Minibinder mutations against a bacterial MPN domain-containing protein

The target was a bacterial MPN domain-containing protein, possibly a single domain of a longer chain.

Target sequence: MAHKKEVIRISRGAIDLLLVEARANPNIECCGLLGGRDGLISAVLPAKNALQSAKAYEIASEELFALFRRTRAEALEHLGIYHSHPKGENSPSPLDLERAFYPDAAYLIISPDLNASHPVRAFRIVAGRARELPLEIV

Starting 93-residue minibinder: MRRFSRAERREIRKEAAEQYIEIFDRFEENEDADYLSEEEIQELQRIYDREREKVKVFGLLDILSPAILRNMDRADIRQMKRELKKFAAYLNQ

Co-folded model of the target and the binder:
């Protein structure tokens, strides 16, 4: 039982990239994978939102497979998955809970709102239940 | 066909992932092969087709189309096997 790590560690550079991406198109959920080493998220691997929607995202299978290959080519572990909520709160929606198939991953949800006090929030999602995790920016 | 409960769908997904892992294990034992054989791909596709309608969304298995399977080298298979093991382990909860 790994009780001592309830904190998601992420580099400042990765946070900045996530915010830039989420703010670039306020009408489409951005999405992608998060990579790193030794539990530190340090790489953002953007994907196209195949739905082109502000309310949902989907990564096409070929692109998702290519992103898994890219993590290996760059010597990164797959540490997380992210998307933005251009409309509404940056907490998991019912659809987010239903579609969360990476229980070992950190789910980061980004608000593009410049006034958000917590524009990036992190969750673990297992069996349709979300638990928020604190972020540590390193 | 009747609707399956959330628990039944989890078990179906777990068993399918374990069958994929078993086939990948057998592939890895054959050090002469660089890619899955067409027979191995058809075996995987039969598992998927048989069970997919029961669960509606199969998670990680939904990304492993025949085209992707044909393109996976040994390193890809090892990586995907690790992901499938995580997926199957969490489905016991």
């Amino acid at each position: 039982m790994a009780h001592k790590k309830e904190v998601i560690r992420i580099s400042r550079g990765a946070i900045d990239l996530l915010l830039v991406e989420a703010r670039a198109n306020p009408n489409i959920e951005c999405c992608g994978l998060l990579g790193g080493r030794d539990g530190l998220i340090s790489a953002v691997l953007p994907a196209k939102n195949a739905l082109q929607s502000a309310k949902a995202y989907e990564i096409a299978s070929e692109e998702l497979f290519a992103l898994f290959r890219r993590t290996r080519a760059e010597a990164l572990e797959h540490l997380g998955i992210y998307h933005s909520h251009p409309k509404g709160e940056n907490s998991p929606s019912p659809l987010d809970l239903e579609r969360a198939f990476y229980p070992d991953a950190a789910y980061l949800i980004i608000s593009p709102d410049l006034n958000a006090s917590h524009p990036v929030r992190a969750f673990r999602i297992v069996a349709g239940r979300a638990r928020e995790l604190p972020l540590e920016i390193v | 066909m009747r609707r399956f409960s959330r628990a039944e769908r989890r078990e179906i997904r777990k068993e399918a992932a374990e069958q994929y892992i078993e086939i990948f294990d057998r592939f890895e034992e054959n050090e002469d092969a660089d890619y899955l054989s067409e027979e191995e791909i058809q075996e995987l596709q039969r598992i998927y087709d048989r069970e997919r309608e029961k669960v509606k969304v199969f998670g990680l298995l939904d990304i492993l189309s025949p085209a992707i399977l044909r393109n996976m080298d040994r390193a890809d298979i090892r990586q995907m096997k690790r992901e499938l093991k995580k997926f199957a382990a969490y489905l016991n909860q």

The site included a helical stretch of the target, with hydrophobic L64, F65 and F68 and basic R69 and R72, and a loop bearing F101, Y102, P103 and D104. The binder met it mainly with its third, fourth and fifth helices. All structures and outcomes came from computation, and none was measured by experiment. Each variant was compared with the parent sequence, the best design up to that point. Mutations always refer to the binder.

Variant 1. Q79→I with Y90→H underperformed in silico. In the fifth helix, Q79 had hydrogen-bonded to target T71, R72 and the F68 backbone. Isoleucine, lacking a polar tip, only packed against R72. Histidine at 90 kept target P103 but lost the tyrosine's hydrogen bond to D104. Either loss could have been responsible.

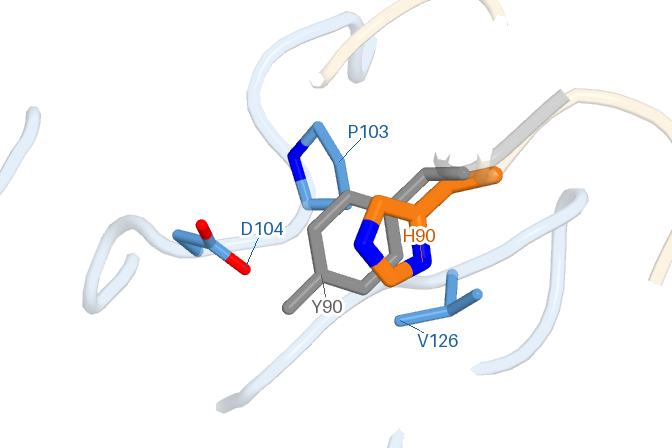
Y90→H beside target P103, D104 and V126, with the old side chain gray, the new one orange and target residues blue. Here and below, any dashes link polar atoms that lie close in one sampled model; the text follows the consensus of the predictions, so the two can differ.

Variant 2. Computed binding went down with Q79→G and E83→A. Both original side chains had reached from the fifth helix to target F68, and neither small replacement held a steady contact. Glycine may also have loosened the helix.

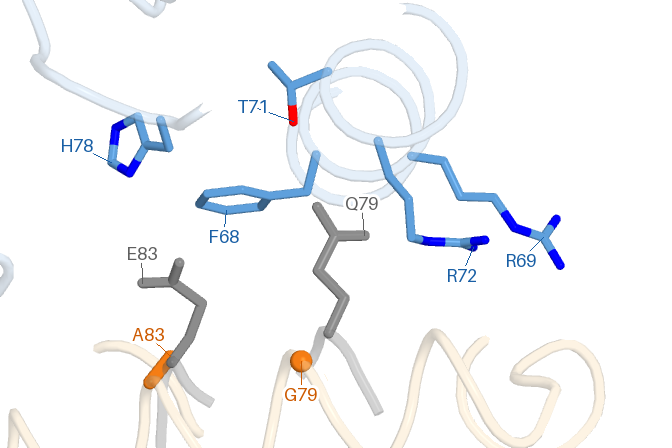
Q79→G and E83→A with target F68, R69, T71, R72 and H78.

Variant 3. D62→S with E83→Y outperformed the parent sequence in silico. Position 62, in the third helix, only grazed target S61 with either side chain. Where E83 had touched just F68, tyrosine packed against target F68, H78 and Y102 and hydrogen-bonded to H78. A ring with a polar tip plausibly suited this aromatic cluster, although its effect was not isolated. Binder Q79 and Y90 each lost a hydrogen bond, while R10 and F58 gained packing. Both mutations were carried forward.

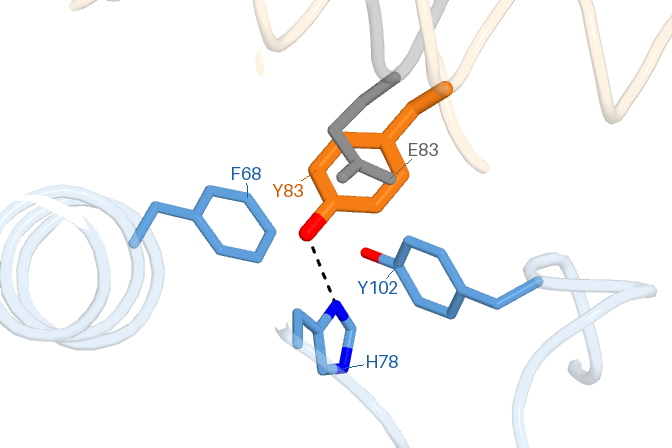
E83→Y with target F68, H78 and Y102.

Variant 4. G59→S with M72→A was computed to be unfavorable. Both lay in binder loops. Serine, like glycine, merely brushed target F101. Alanine still touched target F65, but presumably covered less of the ring than methionine had.

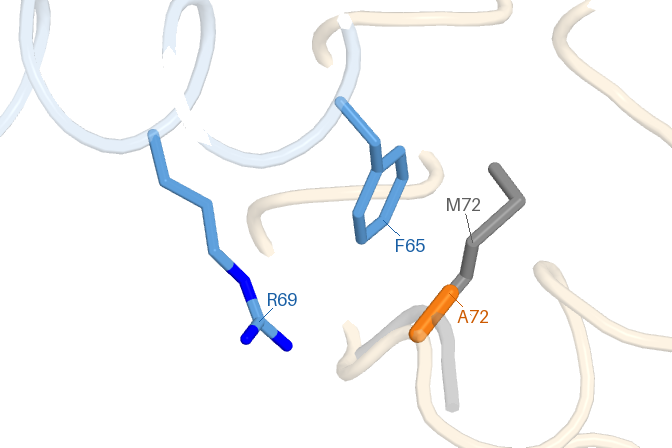
M72→A with target F65 and R69.

Variant 5. L64→A with F87→Y left computed binding essentially unchanged. Binder position 64 had no steady target contact before or after, and tyrosine in the fifth helix packed against target F101 as phenylalanine had. Binder S62 and S65 gained hydrogen bonds to target S61, while L60 lost Y102. The parent sequence was retained.

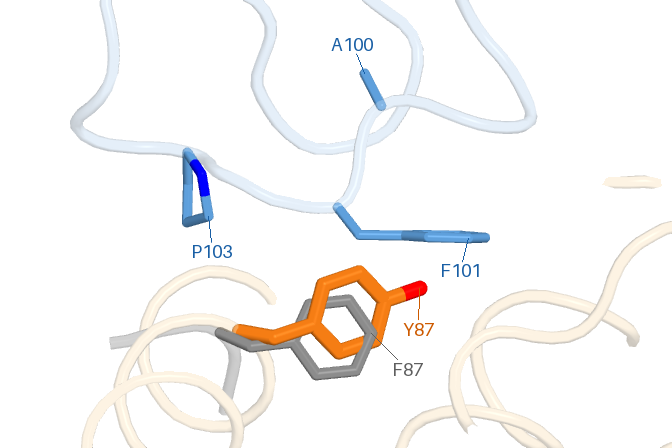
F87→Y with target A100, F101 and P103.

Variant 6. D76→W with K86→D underperformed severely in silico, and the binder could not be placed reliably. In the fifth helix, D76 had formed salt bridges with target R69 and R72, and K86 with target D104. Tryptophan offered the arginines no countercharge, and aspartate at 86 would be expected to repel D104.

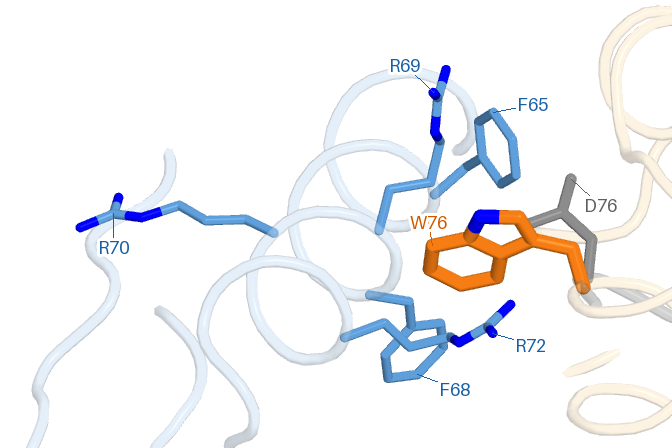
D76→W with target F65, F68, R69, R70 and R72.

Variant 7. I63→R with Y83→V was computed to be about neutral and was not kept. In the third helix, arginine preserved the packing against target L64 and added hydrogen bonds to S61 and the I59 backbone. Valine at 83 kept target Y102 but gave up F68 and H78. Gains at one position may have offset losses at the other.

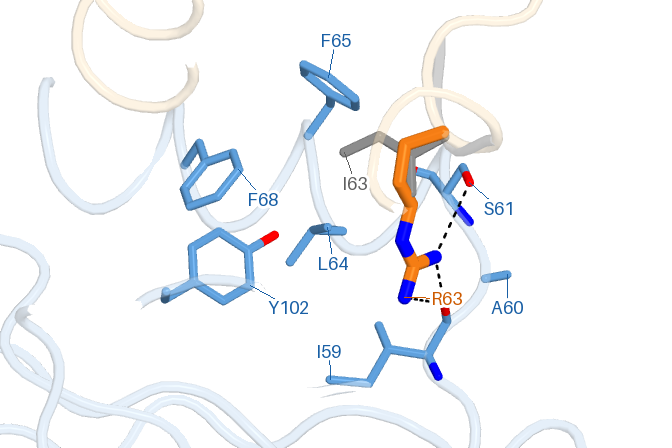
I63→R with target I59, S61, L64, F65 and F68.

Variant 8. Computed binding fell sharply with G59→Y and Q79→I. Tyrosine reached target L64, whereas glycine had skimmed F101, and neighboring binder F58 lost target R99. Isoleucine at 79 gave up the hydrogen bond to target R72 and hardly touched it. A new salt bridge from binder D73 to R72 evidently did not compensate.

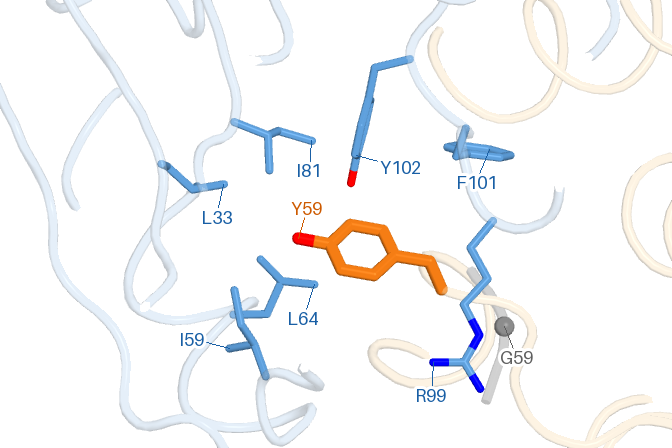
G59→Y with target L64, R99, F101 and Y102, the old binder superposed on the new pose.

Variant 9. M80→F with Y90→L was computed to be unfavorable. In the fifth helix, phenylalanine added target F65 to the methionine's contact with F68. Leucine at 90 kept target P103 but no longer reached V126. That lost reach may have outweighed the added packing, or the rigid ring at 80 may have fitted less well.

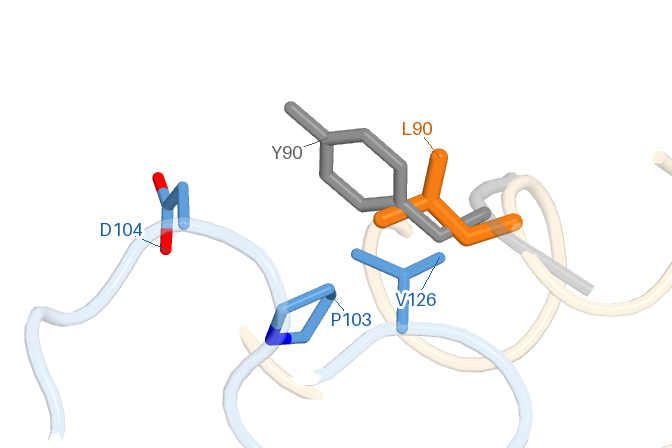
Y90→L with target P103, D104 and V126.

Variant 10. G59→R with Y83→R underperformed in silico. Unlike glycine, R59 packed against target E58, R99 and F101 and formed a salt bridge with E58, but it also brought positive charge close to R99. R83 kept target F68 and the hydrogen bond to H78, yet lost the ring's packing against H78 and Y102. Repulsion and thinner packing were both plausible costs.

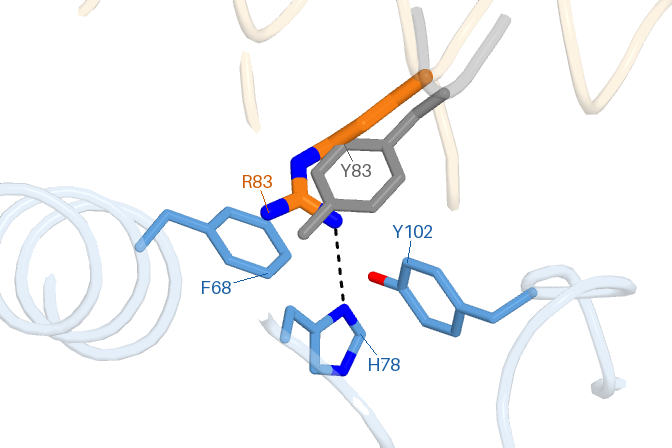
Y83→R with target F68, H78 and Y102.

Variant 11. With G59→I and L60→V, computed binding went down. Isoleucine made no steady target contact. In the third helix, L60 had spanned target F101 and Y102, but the shorter valine reached only F101. Every replacement of G59 so far had been in an unfavorable pair, hinting that the loop benefited from glycine's flexibility.

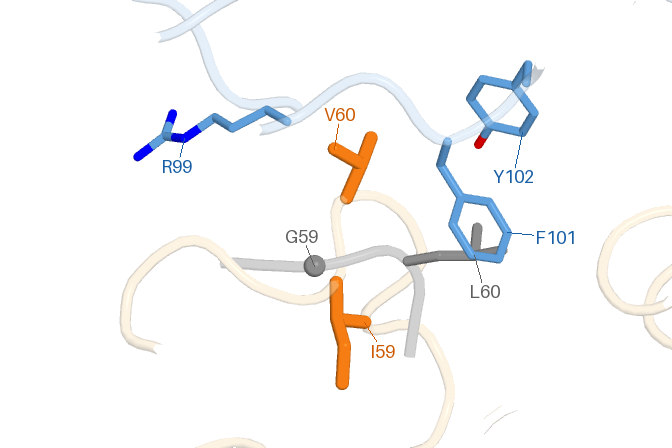
L60→V and G59→I with target R99, F101 and Y102, the old binder superposed on the new pose.

Variant 12. R10→Q with D76→N was computed to be strongly unfavorable, leaving no trustworthy model of the complex. R10, in the first helix, had rested against target A127. Asparagine preserved the shape of D76 but not the charge that paired with target R69 and R72, which seemed the likelier cause.

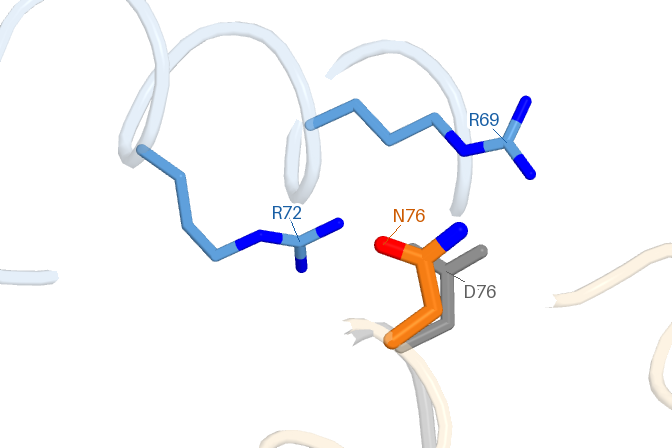
D76→N with target R69 and R72, the variant superposed on the earlier design's pose.

Variant 13. D76→A with Q79→A sent computed binding steeply down, and the binder's position again became uncertain. These residues, a helical turn apart, had both engaged target R72, one by a salt bridge and one by a hydrogen bond. Alanines could supply neither, nor the bridge to R69.

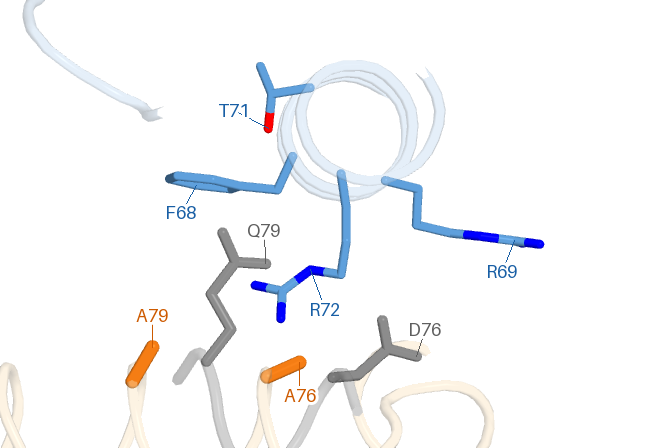
D76→A and Q79→A with target F68, R69, T71 and R72.

Variant 14. D76→E with Y83→W underperformed by a wide margin in silico. Glutamate kept the charge and packed against target F65, but bridged only R69 and lost R72. The bulkier tryptophan touched target Y102 without F68 or H78. Valine had lost the same contacts in the neutral variant 7, so aspartate's shorter reach may have mattered, though I63→R clouded that comparison.

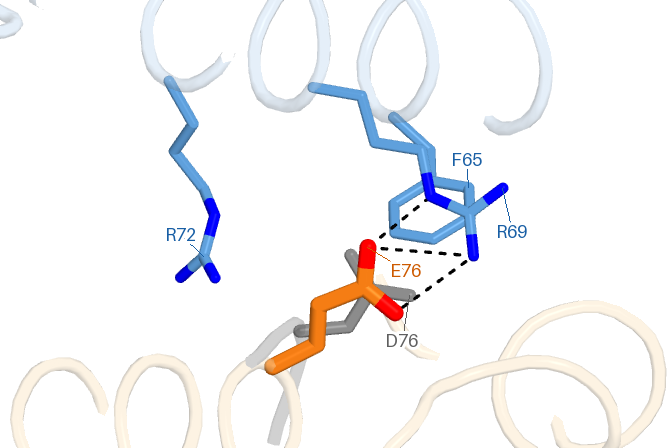
D76→E with target F65, R69 and R72.

Variant 15. R13→E with D73→S was computed to be highly unfavorable and yielded no dependable pose. From the first helix, R13 had formed a salt bridge with target E98 and lain against F101. Loop residue D73 had only skirted target R69 and R72. Reversing the charge opposite E98 was the more obvious liability, although losing an acid near the arginines may have contributed.

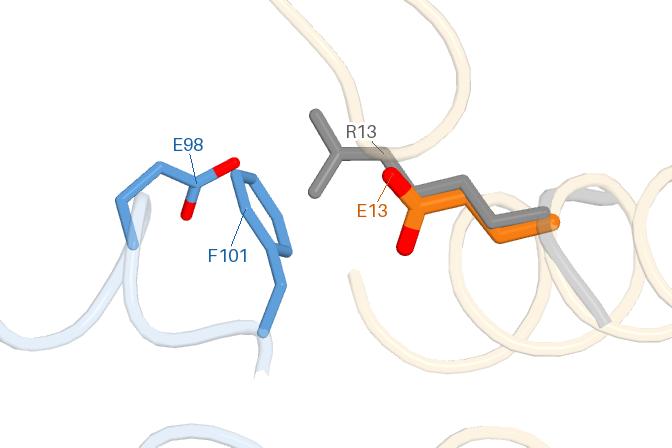
R13→E with target E98 and F101, the variant superposed on the earlier design's pose.

Variant 16. Computed binding dropped with F87→G and Y90→F. Glycine lost the ring's packing against target F101 and only brushed P103. Phenylalanine at 90 kept target P103 and V126 and added D104. The contacts therefore pointed toward position 87, where glycine could also have weakened the helix.

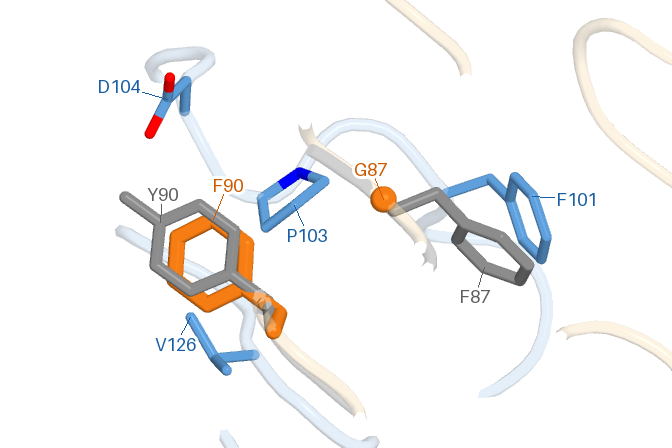
Y90→F and F87→G with target F101, P103, D104 and V126.

Variant 17. I63→L with F87→Y was computed to be favorable. In the parent sequence, I63 had packed only against target L64, whereas leucine reached S61, L64, F65 and F68. Its branch point, farther from the backbone, probably fitted this largely hydrophobic surface better. Y87 kept target F101, which binder L61 now also touched. F87→Y had been part of the neutral variant 5, suggesting without proving that leucine made the difference. Both mutations entered the parent sequence.

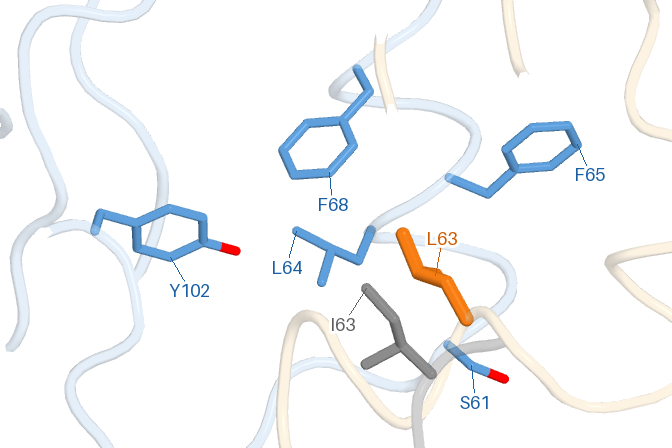
I63→L with target S61, L64, F65, F68 and Y102.

Variant 18. L60→E with K86→D underperformed badly in silico. L60 had by now packed against target F68, F101 and Y102. Glutamate, whose charge is costly to bury among rings, only grazed R99. Aspartate at 86 lost the salt bridge to target D104 and made no steady contact. Binder L63 also lost target S61 and F65.

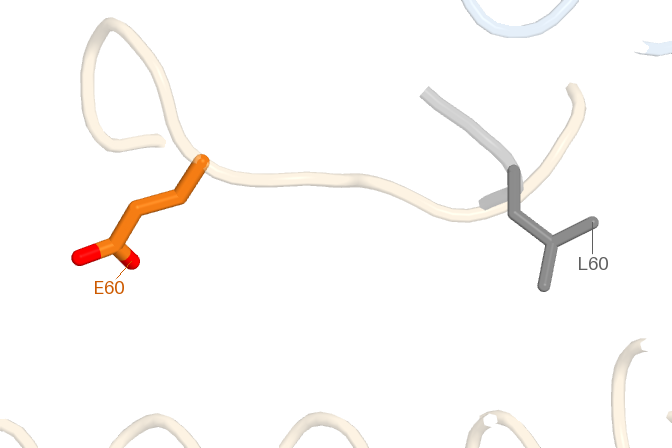
L60→E, with the old binder superposed on the new pose.

Variant 19. Y83→D with Y87→D lowered computed binding greatly. D83 kept target Y102 but lost F68 and H78, and D87 scarcely reached F101 and P103. Short, charged side chains were probably poor cover for this aromatic surface. Binder R9 and R13 also lost their salt bridges to target E98.

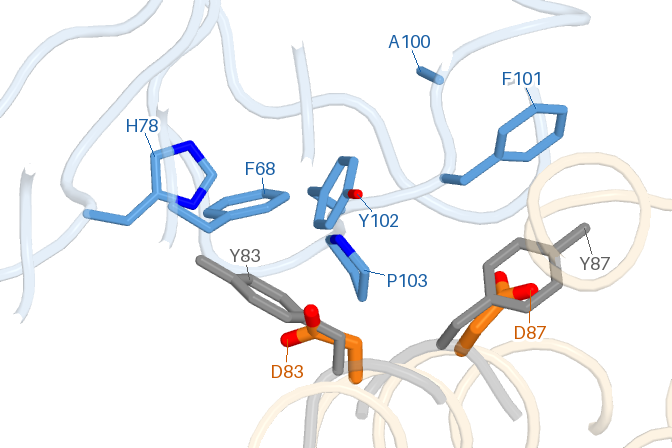
Y83→D and Y87→D with target F68, H78, F101, Y102 and P103.

The best design overall was variant 17, carrying D62→S, I63→L, E83→Y and F87→Y. It far outperformed the starting design in silico, and its interface was predicted with confidence.

Final sequence: MRRFSRAERREIRKEAAEQYIEIFDRFEENEDADYLSEEEIQELQRIYDREREKVKVFGLLSLLSPAILRNMDRADIRQMKRYLKKYAAYLNQ

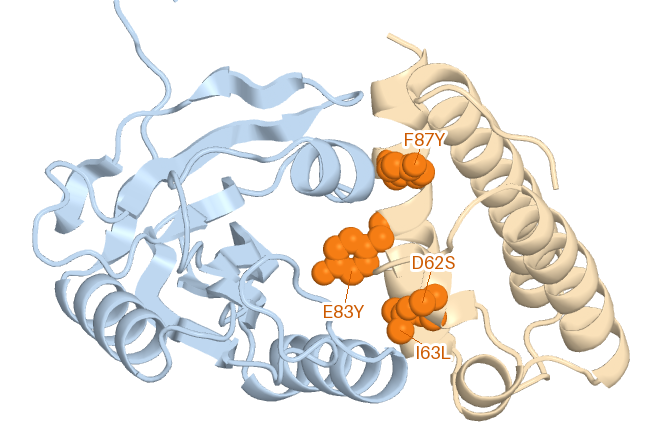
The final complex, with the target pale blue, the binder pale orange and side chains that differ from the start as orange spheres.

Because mutations came in pairs, preferences at single positions remained inferences. The predictions favored broad hydrophobic coverage: leucines at binder 60 and 63 over target L64, F65, F68, F101 and Y102, with I68 and M72 against F65. Along the fifth helix they favored tyrosine at 83 among target F68, H78 and Y102, an aromatic ring at 87 against F101, and tyrosine at 90 against P103 and V126.

Around that core, the predictions favored matched polar partners: aspartate at binder 76 for target R69 and R72, glutamine at 79 for R72, lysine at 86 for D104, and arginines at 9 and 13 for E98. Every variant that replaced D76 fared far worse, even with asparagine or glutamate. The predictions also argued against reversing the charges at 13 and 86, placing acids on the aromatic patch, trimming side chains that covered it without a gain elsewhere, and replacing the loop glycine at 59.